Sequence changes in a nanobody modelled against a Streptomyces peptidoglycan-binding protein

The target is a peptidoglycan-binding protein, possibly a single domain of it, from an unclassified Streptomyces.

Target sequence: MLSVGSRGPDVVDLQQRLQGIGLYTGAADGYFDVSLQTALRRYQTARNIPQEDGAYGPLTRVVLTAETG

Starting nanobody, numbered sequentially along the chain: QVQLQESGGGLVQAGGSLRLSCAASEHTSSTDGDGWFRQAPGKEREFVAAILRSNDGAYYADSVKGRFTISRDNAKRTQYLQMSSLKPEDTAVYYCAAFIFYKYGSFLGVEFYWGQGTQVTVSS

A model of the two together, with the target as the first chain:
């Protein structure tokens, strides 16, 4: 599970996927900051994901991966 | 409505292997993915593995990557979880799942269907 303070290539992948659907406007720099958390919360609300509020866990990963390929 | 039936659970020694099966009670081409979750006593249900219909991609929790393999046989409406190099911390009730994405206006939501669970116990 990724959350604020996480770093690395999995964070880059998340940032790029949210950029691709227009929800994240920051850099894909591999650092999970509050702006990424905000974008992720918007995604989770918009897709009715019932858990993981602001954190990138397996439910959000499955849905985002299915949506963005 | 999808109904799921797990089988293949049991007692196995550490380092051993076990294959779980999950059969759907009726055909559904509407599922968008299949997966496995597990729940150890006193813990929340956690993701183990999923296989997506859209890209046939398999996804694993870090704790099982390299040891577990998910697969499916669409003709038999069955998915499998091959577990190897089992550890005592893999002890849990394993639930198979199916999930369907649905649209409501401009929103995409997810619906999960769950099996009843099968116990896997790994002794040291």
């Amino acid at each position: 599970m990724l959350s604020v303070g996480s770093r690395g290539p999995d964070v880059v992948d998340l940032q790029q996927r949210l950029q691709g659907i227009g929800l994240y406007t920051g850099a894909a720099d591999g650092y999970f900051d509050v702006s990424l958390q905000t974008a992720l919360r918007r995604y989770q609300t918009a897709r009715n994901i019932p858990q993981e509020d602001g954190a990138y866990g397996p439910l959000t990963r499955v849905v985002l991966t299915a949506e963005t390929g | 409505q999808v109904q799921l039936q797990e089988s293949g659970g049991g007692l196995v020694q550490a380092g051993g292997s076990l294959r779980l099966s999950c059969a759907a009670s009726e055909h559904t081409s509407s599922t968008d993915g299949d997966g496995w979750f597990r729940q150890a006593p006193g813990k929340e249900r956690e993701f183990v593995a999923a296989i997506l219909r859209s890209n046939d991609g398999a996804y694993y929790a870090d704790s099982v990557k390299g040891r577990f393999t998910i697969s499916r046989d669409n003709a038999k409406r069955t998915q499998y979880l091959q577990m190897s190099s089992l550890k005592p911390e893999d002890t849990a009730v394993y639930y198979c799942a199916a999930f369907i994405f649905y649209k409501y206006g401009s929103f995409l939501g997810v619906e999960f269907y769950w099996g009843q669970g099968t116990q896997v116990t790994v002794s040291s």

All structures and binding effects described here are computed estimates that only experiment could confirm.

1. The first step pairs F99I with L108E in the binder's CDR3 loop, and the variant ranks level with the starting design. One mutation trades an aromatic ring for a branched side chain, and the other makes a hydrophobic position acidic. Neither design can be placed reliably on the target, so there are no contacts to compare. The starting design remains the incumbent.

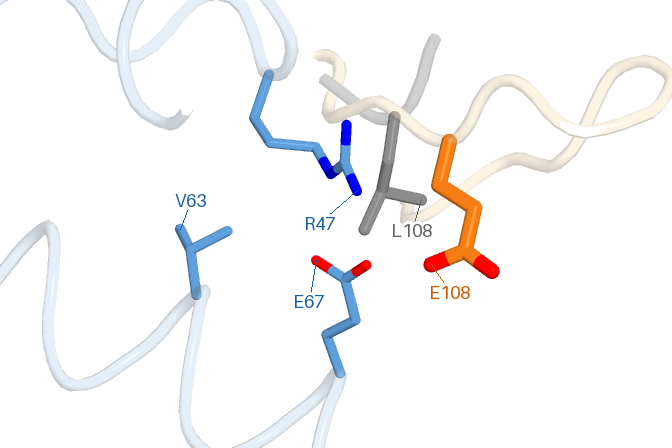
L108E near target R47, V63 and E67, with the old side chain in gray, the new one in orange and target residues in blue. Throughout, dashed lines are the polar contacts of just the one model drawn; the text counts only contacts that most of the models share.

2. S54T in CDR2, together with F99L in CDR3, leaves the ranking essentially unchanged. T54 finds no lasting partner, and L99 only grazes target V62 and V63. Leucine suits these valines chemically, but so light a contact apparently adds little. Neither mutation is kept.

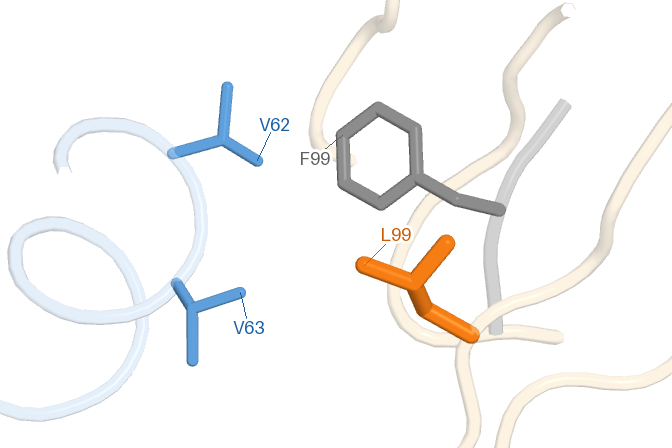
F99L, shown with target V62 and V63.

3. The combination of Y59F in CDR2 and F99Y in CDR3 is disfavored by the calculation. It removes a hydroxyl from one aromatic ring of the binder and adds one to another. The binding mode is uncertain both before and after, so contacts cannot explain the decline.

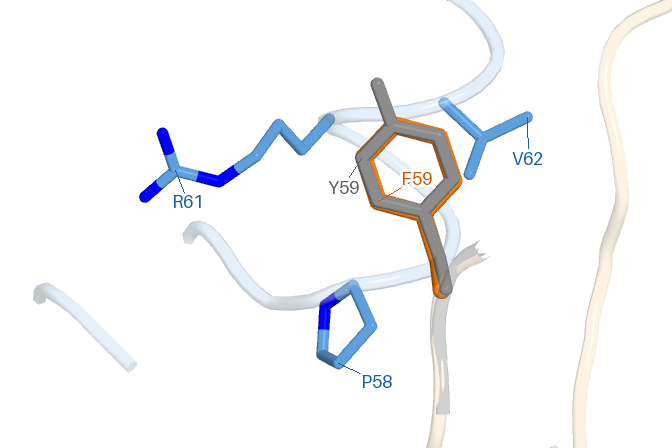
Y59F with target P58, R61 and V62, the old binder superimposed on the new pose.

4. With L52W and Y59Q, both in CDR2, the design ranks lower than the incumbent. Binder position 52 gains a bulky indole, while position 59 exchanges its ring for a flexible amide. No dependable pose emerges, and either mutation could be responsible.

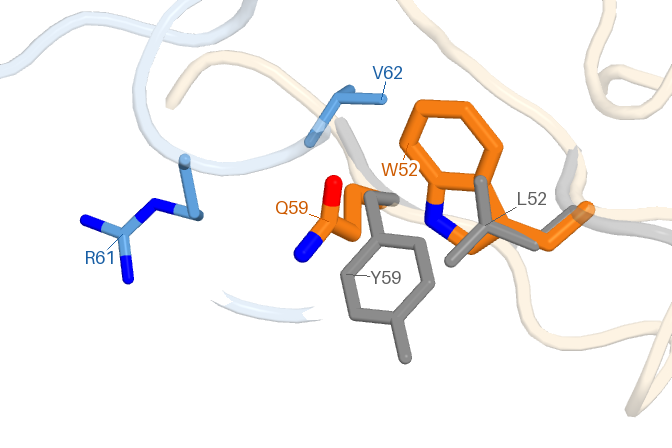
L52W and Y59Q with target R61 and V62, the old binder superimposed on the new pose.

5. F107T, a single mutation in CDR3, is neither favored nor disfavored. The small, polar threonine forms no persistent contact with the target. The phenylalanine ring seems dispensable in this background, but removing it brings no gain, and the incumbent stands.

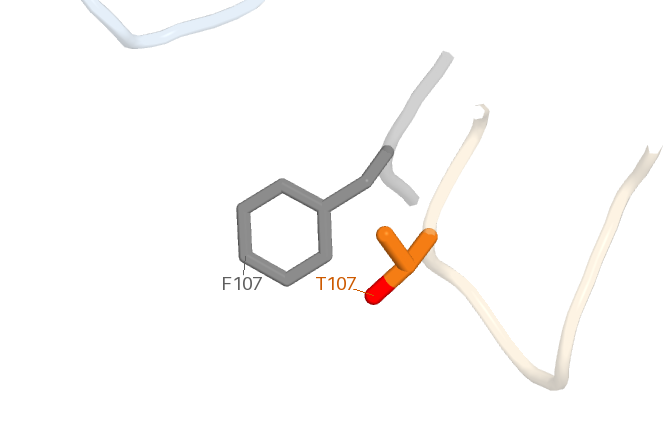
F107T, with the old binder superimposed on the new pose and no target residue close enough to draw.

6. L52W is next combined with Y59N, and this variant ranks lower. Asparagine is a shorter amide than the glutamine of step 4, and the binder's placement is again unresolved. Both variants add tryptophan at 52 and remove tyrosine at 59, so the two effects cannot be separated.

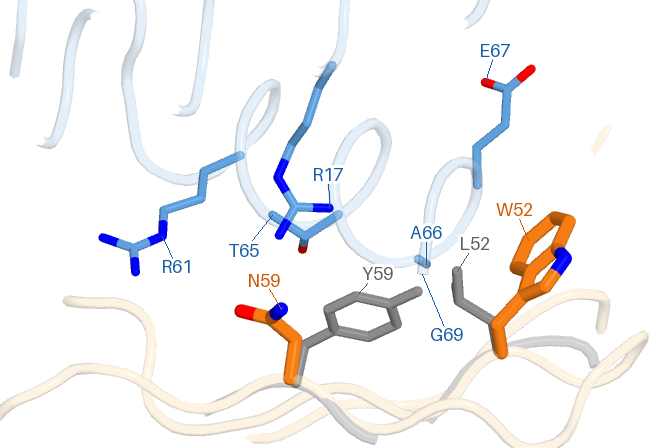
L52W and Y59N with target R17, R61, T65, A66, E67 and G69, the old binder superimposed on the new pose.

7. F107D ranks about the same as the incumbent and is not retained. Like threonine before it, the aspartate engages no target residue consistently. Aromatic, polar and acidic side chains thus fare alike at binder position 107, which suggests that it contributes little to recognition.

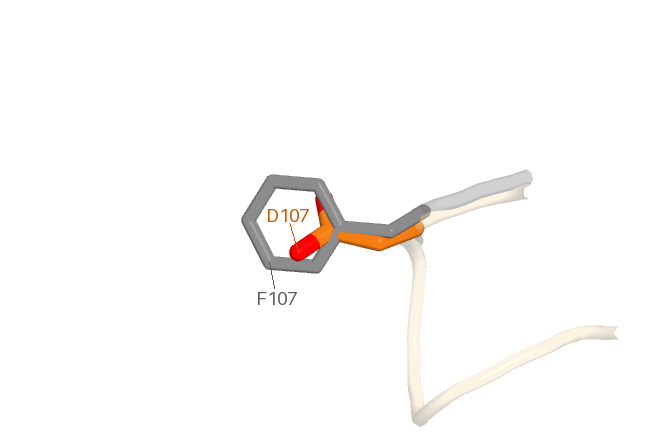
F107D, with the old binder superimposed on the new pose and no target residue within drawing range.

8. Introducing F101W and G109R into CDR3 makes no appreciable difference to the ranking. The first enlarges an aromatic side chain, and the second replaces a flexible glycine with a long, positively charged residue. The model still settles on no clear binding mode, and the starting design stays in place.

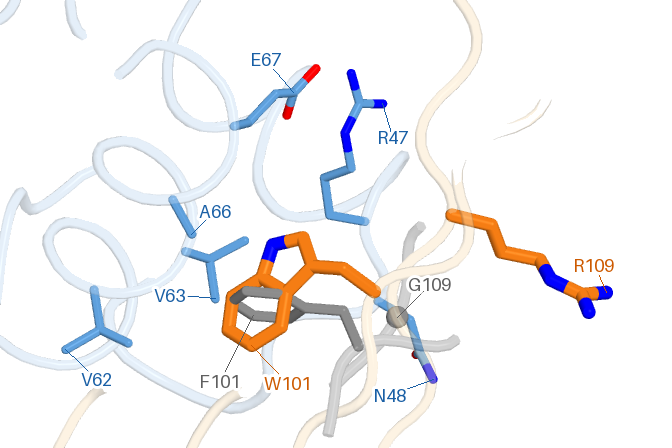
F101W and G109R with target R47, N48, V62, V63, A66 and E67.

9. The CDR2 pair L52K and N55D is strongly favored by the calculation. Where the incumbent has no defined pose, K52 now lies against V62, T65 and A66 on a target helix and forms a hydrogen bond to T65. Lysine plausibly suits this patch because its hydrocarbon stem can cover valine and alanine while its amine offers a hydrogen bond that a leucine side chain cannot. D55 has no stable contact, although an indirect contribution cannot be excluded. Both mutations enter the new incumbent.

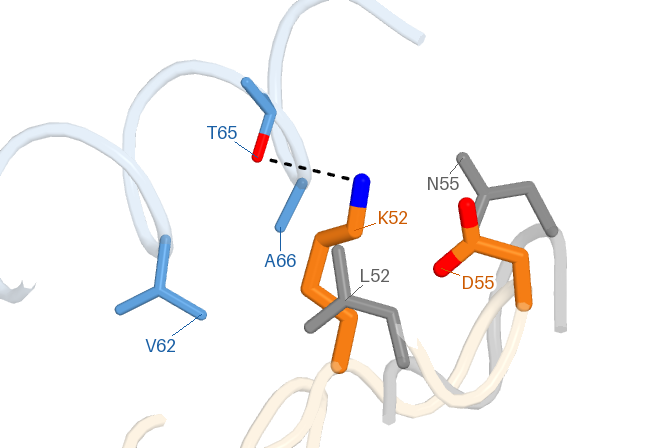
L52K and N55D with target V62, T65 and A66.

10. I51Q in CDR2 and F99W in CDR3 together rank far lower. In the incumbent, binder I51 only brushes target V62, whereas F99 sits against V62, V63 and A66. The variant loses its well-defined pose. Tryptophan may be too large for that small hydrophobic patch, or glutamine may unsettle CDR2, and this step cannot distinguish between the two.

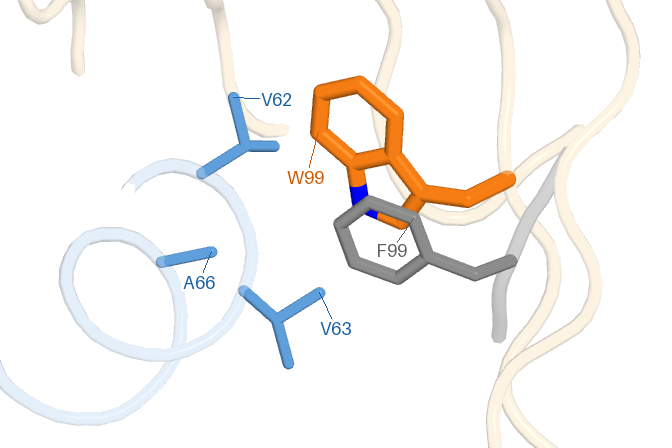
F99W with target V62, V63 and A66.

11. The calculation strongly disfavors V110D in CDR3. Binder V110 rests against target R47 and makes a backbone hydrogen bond to N48. With aspartate, the binder adopts a different pose in which this residue merely skims target T65. An acid might seem a natural partner for arginine, but the result suggests that the position depends on nonpolar packing.

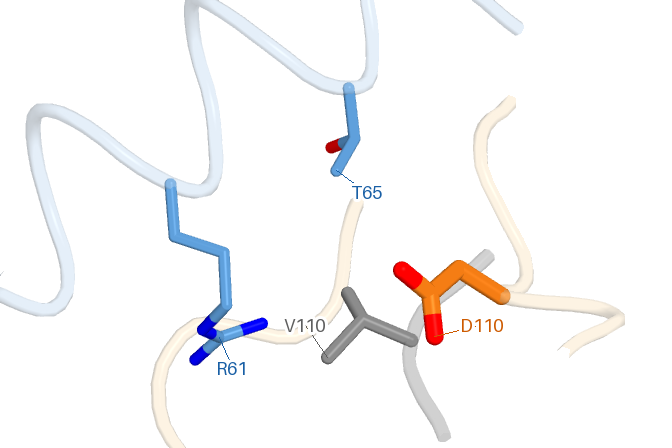
V110D with target R61 and T65, the old binder superimposed on the new pose.

12. G109S ranks higher and becomes part of the incumbent. Neither glycine nor serine holds a contact with the target at this CDR3 position, so contacts do not account for the gain. One possibility is that serine restricts the backbone between binder L108 and V110, steadying the loop beside target R47 and N48.

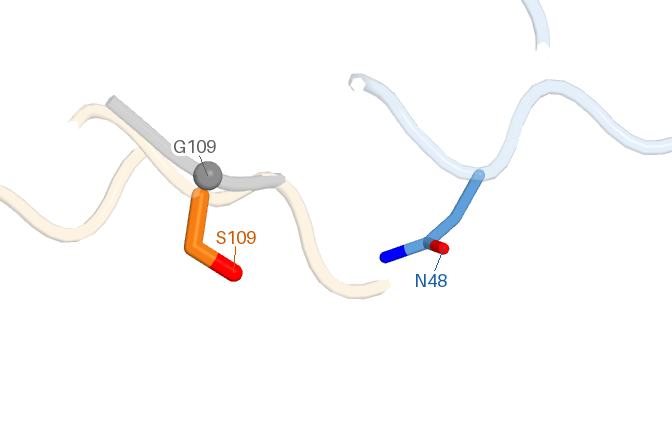
G109S with target N48.

13. A58T and Y59V, adjacent in CDR2, are favored by the calculation. Binder position 58 stays clear of the target in both designs. Y59 lies against target R61 and V62 and hydrogen-bonds to T65, whereas the compact V59 meets the nonpolar pair P58 and V62. Elsewhere, binder F112 gains packing on target V63, F99 loses V62, and the framework residues F37 and F47 give up, respectively, packing and a backbone hydrogen bond with target Q51. The gain may reflect this broader reseating, and it cannot be assigned to either mutation alone. Both are carried forward.

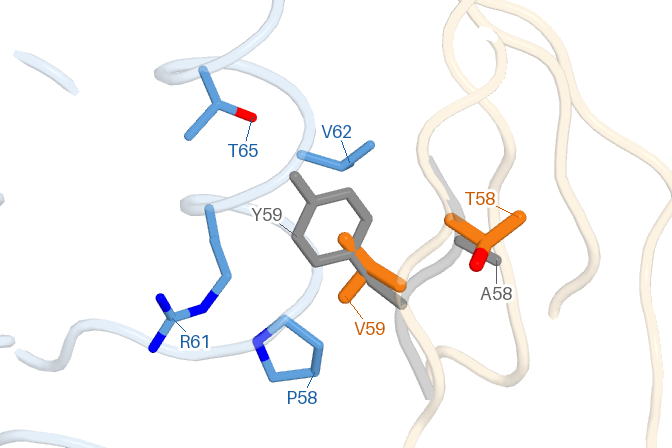
Y59V and A58T with target P58, R61, V62 and T65.

14. V59Y combined with F99L ranks far below the incumbent. The restored tyrosine covers target P58, R61 and V62, and binder F47 recovers its backbone hydrogen bond to Q51. In CDR3, however, L99 hardly reaches target V63, whereas F99 packs against both V63 and A66. The backbone hydrogen bonds from binder L108 to R47 and from V110 to N48 also disappear. This pattern suggests that the smaller side chain at 99 leaves the loop poorly seated.

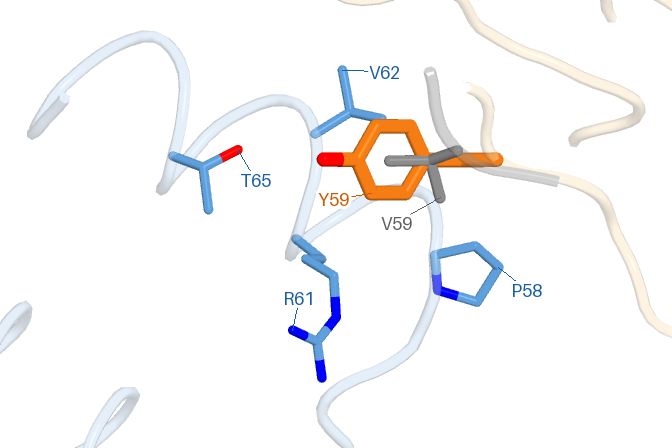
V59Y with target P58, R61, V62 and T65.

15. When V59Y is paired with F107T, the ranking is about unchanged, and the incumbent is kept. Y59 packs against target R61 and V62 and hydrogen-bonds to T65, while position 107 remains out of contact. Binder F37 and F47 regain target Q51, and F99 regains V62. In exchange, K52 loses V62, F112 loses V63, and L108 loses its backbone hydrogen bond to R47. Tyrosine and valine thus appear to offer comparable arrangements, which points to F99L as the likelier cause of the drop in step 14.

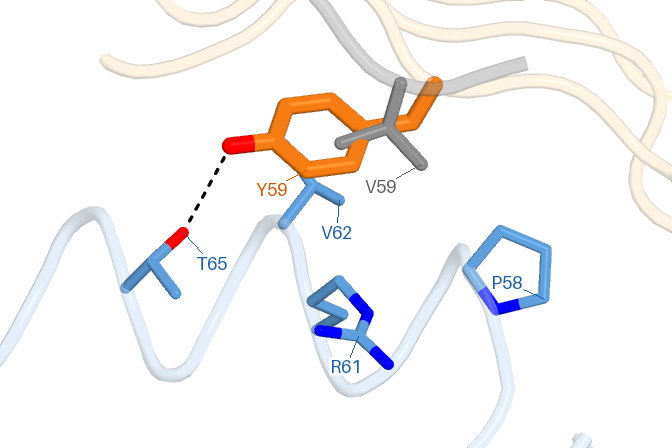
V59Y with target P58, R61, V62 and T65.

16. L108M and F112P, both in CDR3, are heavily disfavored. In the incumbent, binder L108 packs against target R47 and E67 and makes a backbone hydrogen bond to R47, while F112 covers I49, P50 and V63. The variant has no reliable pose. Proline removes the aromatic surface and constrains the backbone, which makes it the more obvious suspect, but methionine is not tested separately.

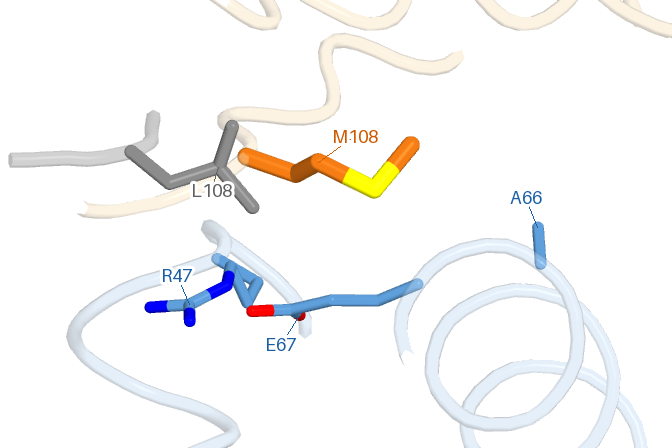
L108M with target R47, A66 and E67.

17. The variant carrying F99Q and L108Y ranks much lower. The packing of binder F99 on target V63 and A66, and of L108 on R47 and E67, gives way to an uncertain binding mode. Glutamine is a poor chemical match for valine and alanine, and tyrosine may be too bulky for the space leucine occupies. Either change could account for the loss.

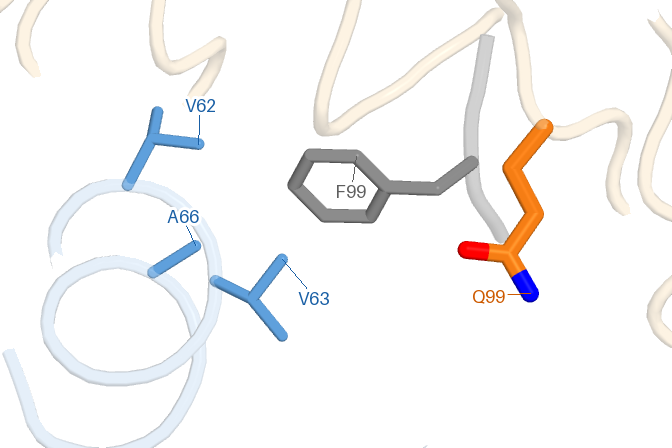
F99Q with target V62, V63 and A66, the variant superimposed on the earlier design's pose.

18. On its own, F112L is strongly disfavored by the calculation. Binder F112 bridges target I49 and P50, in a loop, and V63, in a helix. With leucine, the complex is no longer modelled with confidence. Hydrophobicity alone is therefore insufficient, and the broad, flat ring is probably needed to span these residues, in keeping with the result for proline.

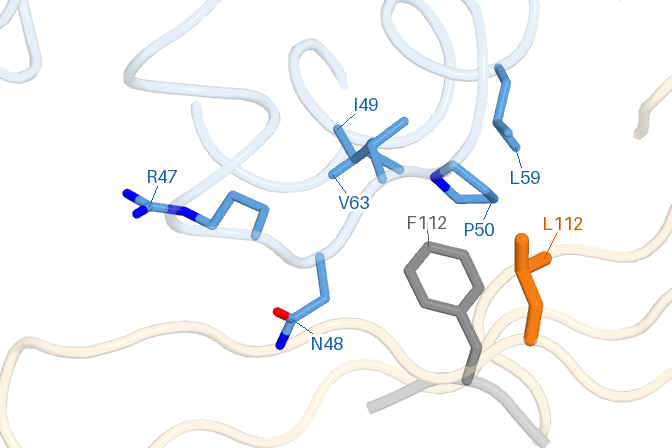
F112L with target R47, N48, I49, P50, L59 and V63.

19. V110N ranks far lower than the incumbent. Valine's packing against target R47 and its backbone hydrogen bond to N48 are replaced by no dependable pose at all. Since asparagine is neutral, charge alone is unlikely to explain the earlier result with aspartate. Both substitutions suggest that a nonpolar, beta-branched side chain helps to hold this part of CDR3 in place.

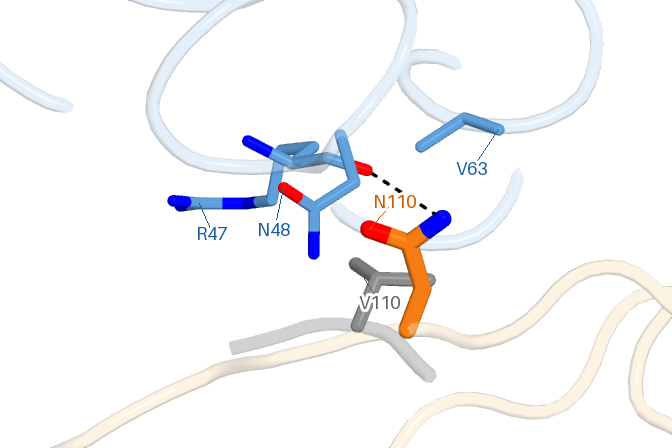
V110N with target R47, N48 and V63.

The best design overall is the incumbent from step 13, which carries L52K, N55D, A58T, Y59V and G109S. It ranks far higher than the starting design, and its interface is predicted with confidence.

Final sequence: QVQLQESGGGLVQAGGSLRLSCAASEHTSSTDGDGWFRQAPGKEREFVAAIKRSDDGTVYADSVKGRFTISRDNAKRTQYLQMSSLKPEDTAVYYCAAFIFYKYGSFLSVEFYWGQGTQVTVSS

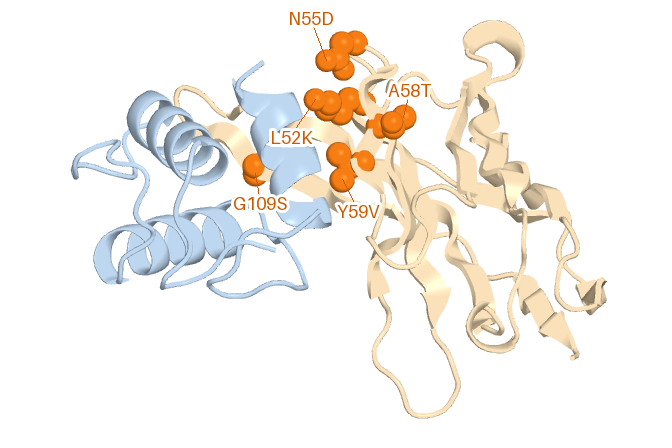
The whole final complex, with the target in pale blue, the binder in pale orange and side chains that differ from the start as orange spheres.

The predictions favor a binder that covers the largely nonpolar helical surface from target P58 to E67 and reaches the neighboring segment from R47 to Q51. In CDR2, they favor lysine at 52, which packs against target V62 and A66 and hydrogen-bonds to T65, although it is only tested together with D55. Binder A50 also meets V62, and position 59 accepts valine or tyrosine. The framework completes the interface, with F37 on target L59, F47 on target P58 and L59, and a backbone hydrogen bond between R45 and target Q51.

In CDR3, the calculation prefers hydrophobic side chains of particular shapes. The clearest cases are phenylalanine at 112, spanning target I49, P50 and V63, and valine at 110, beside R47 and N48. Binder F99 and F101 cover target V63 and A66, with F101 extending to E67, and L108 lies against R47 and E67, though these positions are only varied in pairs of mutations. Serine is preferred to glycine at 109 despite making no steady contact, and position 107 appears tolerant.

The predictions argue against small polar or acidic residues such as asparagine and aspartate at 110, and against losing the ring at 112. With less certainty, they also discourage replacing F99 or L108 once the pose is established, and combining tryptophan at 52 with an amide at 59.